User: How does this 64-residue minibinder sit on its target, a perlucin-like protein from the montium subgroup?

Target: MFRVCSLLVVLLSLSYLSEASKDSYKLVNVTSKYLLHNGNSLYYIDERSENWYVARKSCESMGFNLISFETIEEFNAINRFMDATGATKGYWTSGTDFIHLGHHAWFPNGISVPSELWGVSQPDNKNGQEHCDSFRYRGTYKMNDEPCTVKYFYVCELNLTP

Starting binder: MTEEEKKRLKKNYKKVKKIAERLAKEWGAKIDSIYAATDLNRFAVVFRFPDGSEKLTIVTLLNQ

The two are predicted to dock like this:
């Protein structure tokens, strides 16, 4: 994935300096191991384990957001694609109840997380400490609320012009 | 999309394509895809390298 990271870092630094002197654009490079174009979205799966805050910031630094699932159809399509990954860790989504405790919604659009996405008896806010939402723990097609400090993989999503 | 937005997309896509072509030459890669984000300022460019690997680069236009 980053097979020539040292050379790429040097090349990117030189390119960035040249372009900054022209003041017209900036570049961010992303590892592209799992990249999916589906409908009007581009999805990037990041296999670095991070807490929810770092995962969110990582997506946002590229101009993406943590993934949201507004329909069961989208949720199932993304899960079917991800079955090929073989990962056993969960993945962070943009779902959280930070804006309104007990009311899980996608950040930043504020649309409620659909009830049918949750696992049995979820979200349960275990010990009052589960405010961030993940999916695919042990490859399941279910969401769960988790402590935001747990380190999981994550999926970033970019909305595209049709 | 409005006609103004279509015009802006065409203009910005041309700029990004030129940037992407320069990068592809420098890196010894080919441009696989160019996607426009909904703000018409950010573009996702996918490059393909001779070894079959891919690299995603987000190009954000400034002064837009």
């Amino acid at each position: 994935m980053f097979r020539v990271c040292s050379l790429l870092v040097v090349l990117l630094s030189l390119s960035y300096l040249s372009e900054a002197s022209k003041d017209s654009y900036k570049l961010v490079n992303v590892t592209s191991k799992y990249l999916l174009h589906n409908g009007n979205s581009l999805y990037y799966i990041d296999e670095r384990s991070e807490n929810w805050y770092v995962a969110r910031k990582s997506c946002e630094s590229m101009g993406f957001n943590l993934i949201s699932f507004e329909t069961i159809e989208e949720f199932n399509a993304i899960n079917r694609f991800m079955d090929a990954t073989g990962a056993t860790k969960g993945y962070w989504t943009s779902g959280t109840d930070f804006i309104h405790l007990g009311h899980h919604a996608w950040f930043p659009n504020g649309i409620s997380v659909p009830s049918e996405l949750w696992g049995v008896s979820q979200p349960d806010n275990k010990n009052g400490q589960e405010h961030c939402d993940s999916f695919r723990y042990r490859g399941t097609y279910k969401m769960n609320d988790e402590p935001c400090t747990v380190k999981y993989f994550y999926v970033c999503e970019l909305n595209l012009t049709p | 999309m409005t006609e103004e937005e279509k015009k802006r997309l065409k203009k910005n896509y041309k700029k990004v394509k030129k940037i992407a072509e320069r990068l592809a030459k420098e890196w010894g890669a080919k441009i696989d895809s160019i996607y426009a984000a909904t703000d018409l300022n950010r573009f996702a460019v996918v490059f393909r390298f001779p070894d079959g690997s891919e690299k995603l680069t987000i190009v954000t236009l400034l002064n837009q």

Advisor: The structures and binding effects here are all computed, with nothing measured in a lab. The binder's third strand runs along a target strand, with L56, I58, T60 and the nearby loop residue L62 making backbone hydrogen bonds to target V30, V28, K26 and S24. Binder A36 and T38 pair similarly with target T161 and N159. From the first helix, binder I19 and L23 rest on target Y25 and L27.

User: What does M1Q do at the binder's N-terminus?

Advisor: It is predicted to be harmless, with no gain. Methionine only grazes target T161, whereas glutamine hydrogen-bonds to it. A bond from a chain end may be too mobile to matter, and the starting design remains the baseline.

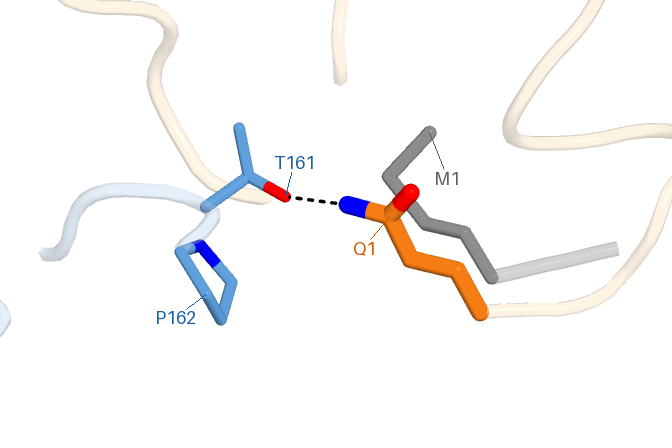
M1Q beside target T161 and P162, with the old side chain gray, the new one orange and target residues blue. Throughout, dashed lines are the polar contacts of just the one model drawn; the description keeps to bonds found in a majority of the models.

User: And L56D/L61I, in the third strand?

Advisor: This variant is a far poorer predicted binder. Originally, binder L56 nestles against target V30 and L35, while L61 skims target S24 and Y25. The variant cannot be placed reliably, so its contacts are unknown. Putting a charge into a hydrophobic patch is the likelier cause, though the substitutions are not separated.

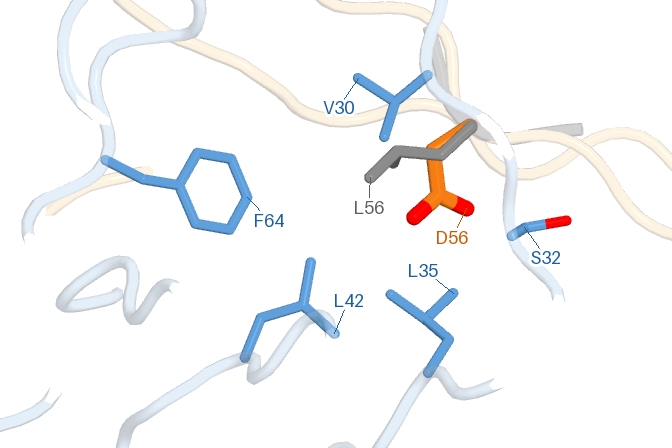
L56D, with the variant superimposed on the baseline's pose, near target V30, L35, L42 and F64.

User: What about E26N, in the first helix?

Advisor: The predicted effect is neutral. Neither glutamate nor asparagine keeps a consistent contact with the target, and the baseline stays.

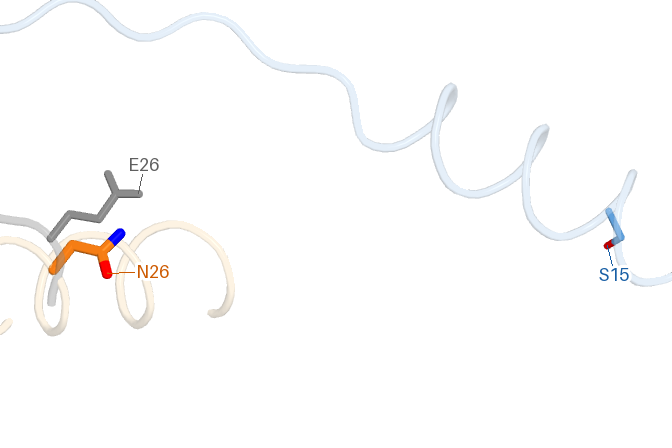
E26N shown with target S15.

User: How does V46M/I58F fare?

Advisor: It is predicted to destabilize the complex severely. In the baseline, V46 on the binder's second strand meets target L35, and I58 on the third meets target F64. No dependable arrangement emerges for the variant. Both replacements are hydrophobic but larger, so either may overcrowd the area.

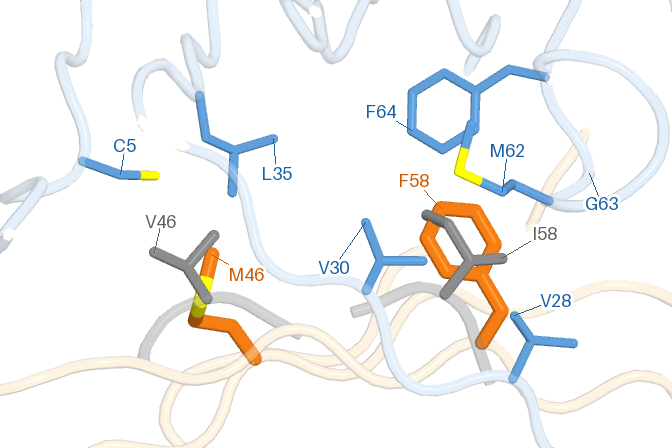
V46M/I58F among target V28, V30, L35 and F64.

User: What happens with I19F, in the first helix?

Advisor: It is predicted to be tolerated, without benefit. Isoleucine touches target Y25, and phenylalanine also reaches L27. Binder K15 gains a backbone hydrogen bond to target Y25, while binder L61 and L62 settle against target Y25 and K26. Why these additions bring nothing is unclear, and the substitution is not kept.

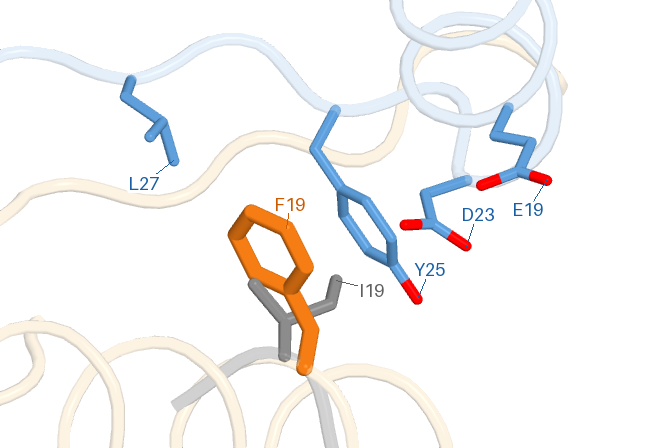
I19F beside target Y25 and L27.

User: And Y35W/L56V?

Advisor: The pair is predicted to be harmful. On the first strand, binder Y35 lies against target H37, L42 and L160, and tryptophan loses L42. Valine at 56 retains the backbone bond to target V30 and contact with target L35, but stops packing against V30. Binder A36 gains a hydrogen bond to target T161, while binder L40 and V46 lose touch with target T161 and L35, respectively. Looser packing may be responsible, from either substitution.

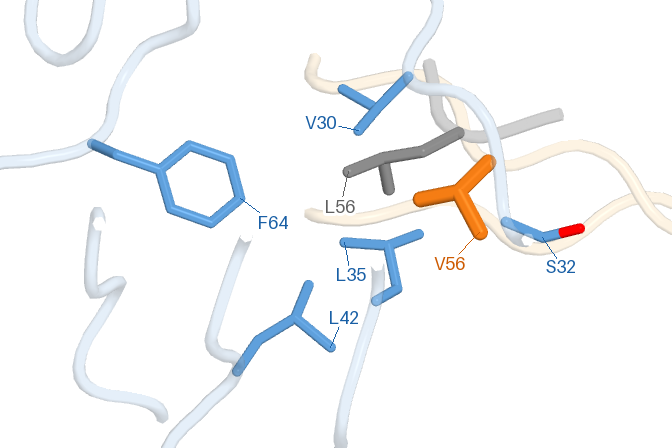
L56V near target V30, L35, L42 and F64.

User: What does Y35L do?

Advisor: It gives a better predicted binder, which becomes the baseline. Leucine keeps tyrosine's contacts with target H37 and L160 but gives up target L42. No added contact explains the gain, so perhaps a compact hydrophobic side chain simply fits more comfortably than an aromatic ring.

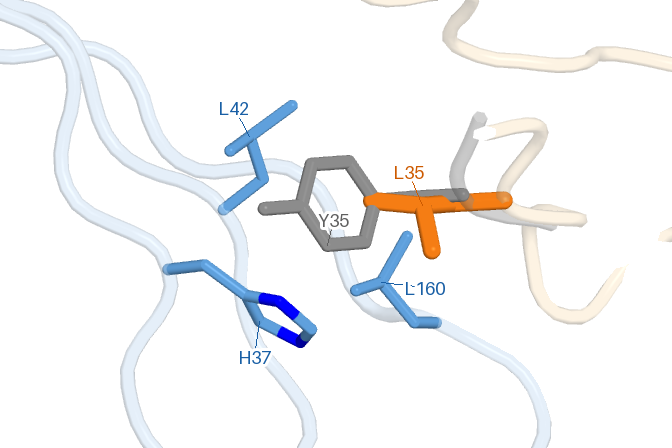
Y35L with target H37, L42 and L160.

User: How about E26Y?

Advisor: It is predicted to be harmless but no help, so the baseline holds. Tyrosine, like glutamate and asparagine at this helix position, finds no lasting partner on the target.

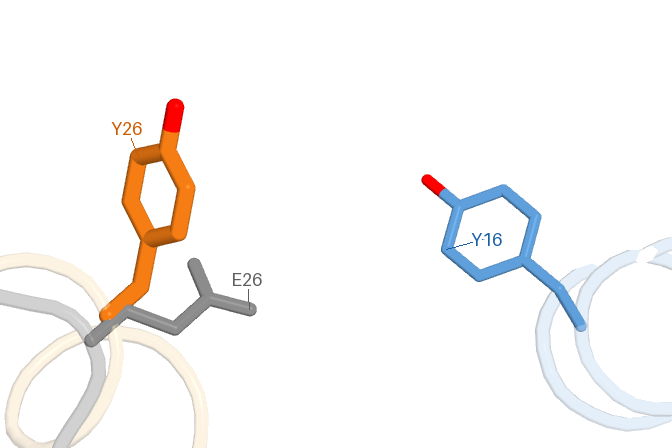
E26Y shown with target Y16.

User: What comes of L35Y/T60E?

Advisor: The predicted effect is negative. Tyrosine regains target L42 alongside H37 and L160, and glutamate keeps threonine's backbone bond to target K26. Undoing the favorable leucine could account for the decline, which leaves the effect of T60E uncertain.

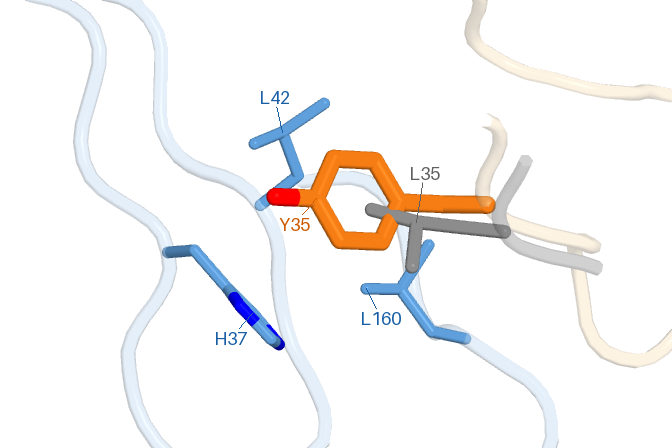
L35Y with target H37, L42 and L160.

User: And R42Q, on the second strand?

Advisor: It is predicted to be severely damaging. Arginine lies against target G63 and hydrogen-bonds to its backbone, while glutamine keeps the contact without the bond. An unpaired polar amide may sit badly there, though the contacts alone hardly explain so large a loss.

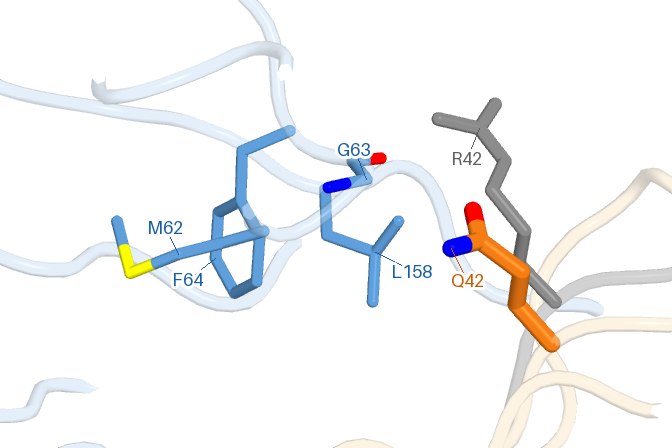
R42Q near target M62, G63, F64 and L158.

User: What about R42I/E54Q?

Advisor: Together they are predicted to be advantageous, and both join Y35L in the baseline. Isoleucine gives up arginine's bond and only brushes target M62, G63 and L158, so that bond is not essential. Binder position 54, on the third strand, has no stable contact before or after. A nonpolar residue may suit the surroundings of 42, or removing the charge at 54 may help, and neither can take sole credit.

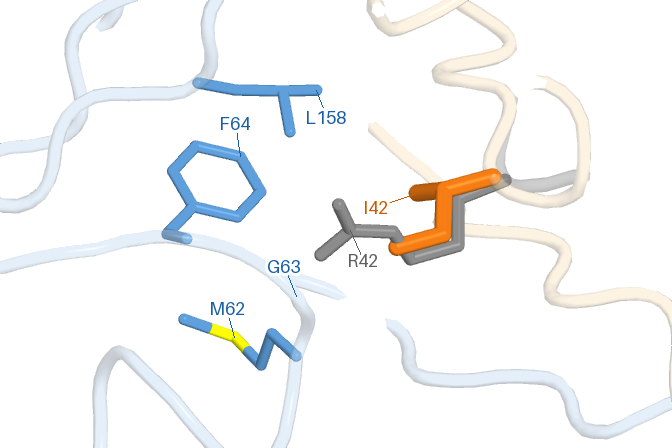
R42I near target M62, G63, F64 and L158.

User: How does A36Y/L56W compare?

Advisor: It is a much poorer predicted binder. The whole binder sits differently: its residue 36 pairs with target L36 instead of T161, and its residue 56 leaves target V30, L35 and L42 for Y25 and R80. One or both large rings probably cannot fit the original interface.

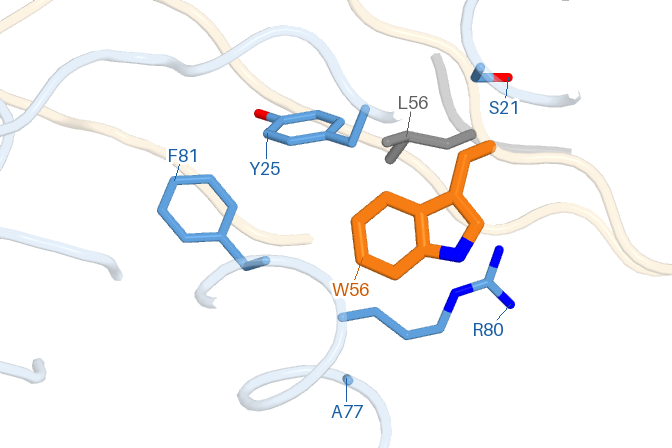
L56W, with the old binder superimposed on the new pose, near target Y25, R80 and F81.

User: What does L35K do?

Advisor: It is predicted to destabilize the complex. Lysine still reaches target L160 but loses leucine's contact with H37, and binder T38 also slips off L160. A flexible, charged side chain probably covers this partly hydrophobic surface less well.

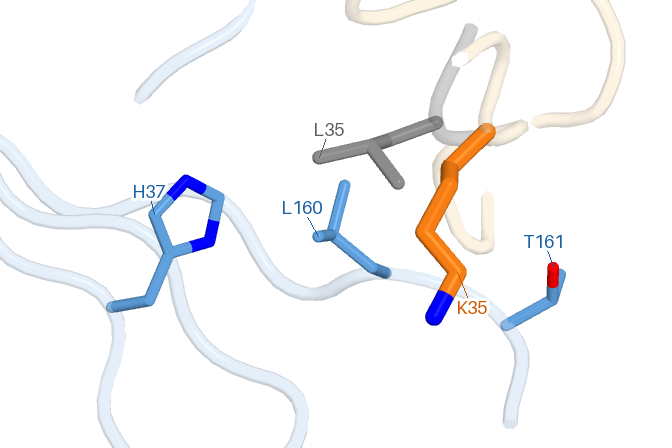
L35K beside target H37, L160 and T161.

User: And I42L?

Advisor: The swap is predicted to be tolerated, leaving the baseline unchanged. Leucine sits more closely against target G63 and L158 than isoleucine does, and binder L40 picks up target T161. The two hydrophobic side chains appear interchangeable here.

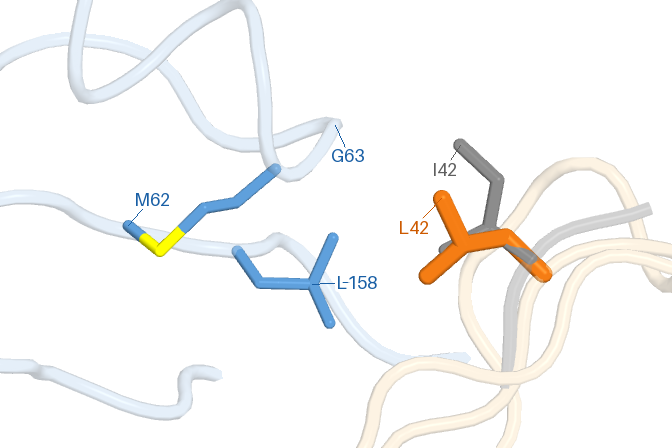
I42L near target M62, G63 and L158.

User: What happens with L61G?

Advisor: It is predicted to be harmful. Leucine and glycine alike make only glancing contact with target S24 and Y25, but binder L23 now loses its packing against target L27, and binder L62 against target S24. Glycine may loosen the third strand and remove support for the residues that do the touching.

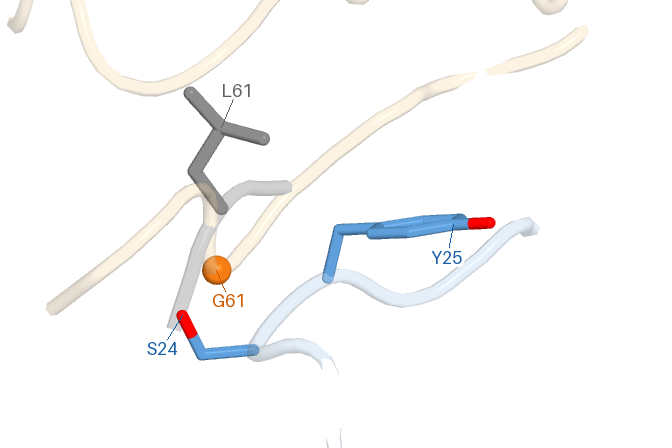
L61G beside target S24 and Y25.

User: What about W27R, in the first helix?

Advisor: It is predicted to be helpful and is carried forward. Tryptophan scarcely reaches target N29, whereas arginine hydrogen-bonds to it. A long, flexible hydrogen-bond donor plausibly suits this polar residue better than a rigid ring.

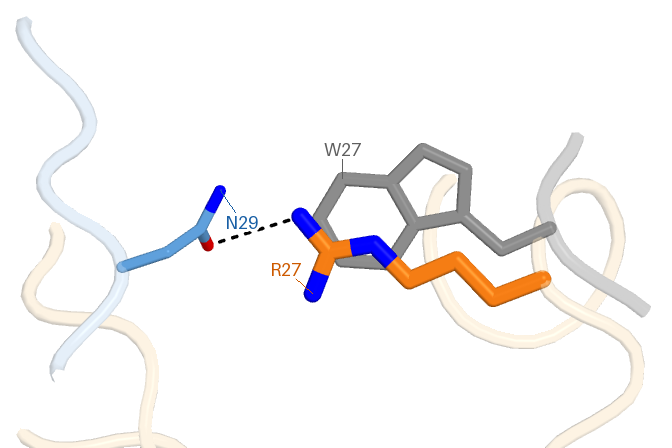
W27R beside target N29.

User: Which design comes out best overall?

Advisor: The one carrying W27R/Y35L/R42I/E54Q. It is a far better predicted binder than the start, and its interface is modelled with confidence.

Final binder: MTEEEKKRLKKNYKKVKKIAERLAKERGAKIDSILAATDLNIFAVVFRFPDGSQKLTIVTLLNQ

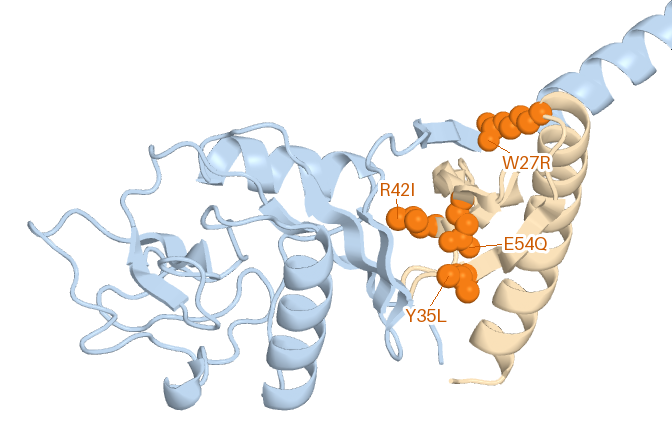
The whole final complex, with the target pale blue, the binder pale orange and side chains that differ from the start as orange spheres.

User: So what does this target want from a binder?

Advisor: The predictions favor backbone pairing along two stretches: binder 56, 58, 60 and 62 with target V30 through S24, and binder 36 and 38 with target T161 and N159. Around these, they favor moderately sized hydrophobic side chains, with binder V46, L56 and I58 covering target V30, L35, L42 and F64, and binder I19, L23 and V59 covering target Y25 and L27.

At binder 35, leucine is preferred to tyrosine or lysine against target H37 and L160. At binder 42, isoleucine and leucine serve about equally alongside Q54. Target N29 suits hydrogen-bonding partners, here binder R27 and T57, while the substitutions at binder 1 and 26 make little difference.

On the binder, the predictions argue against glutamine at 42 and glycine at 61. Charge at 56 and extra bulk at 36, 46, 56 or 58 also look best avoided, though that evidence comes only from paired substitutions.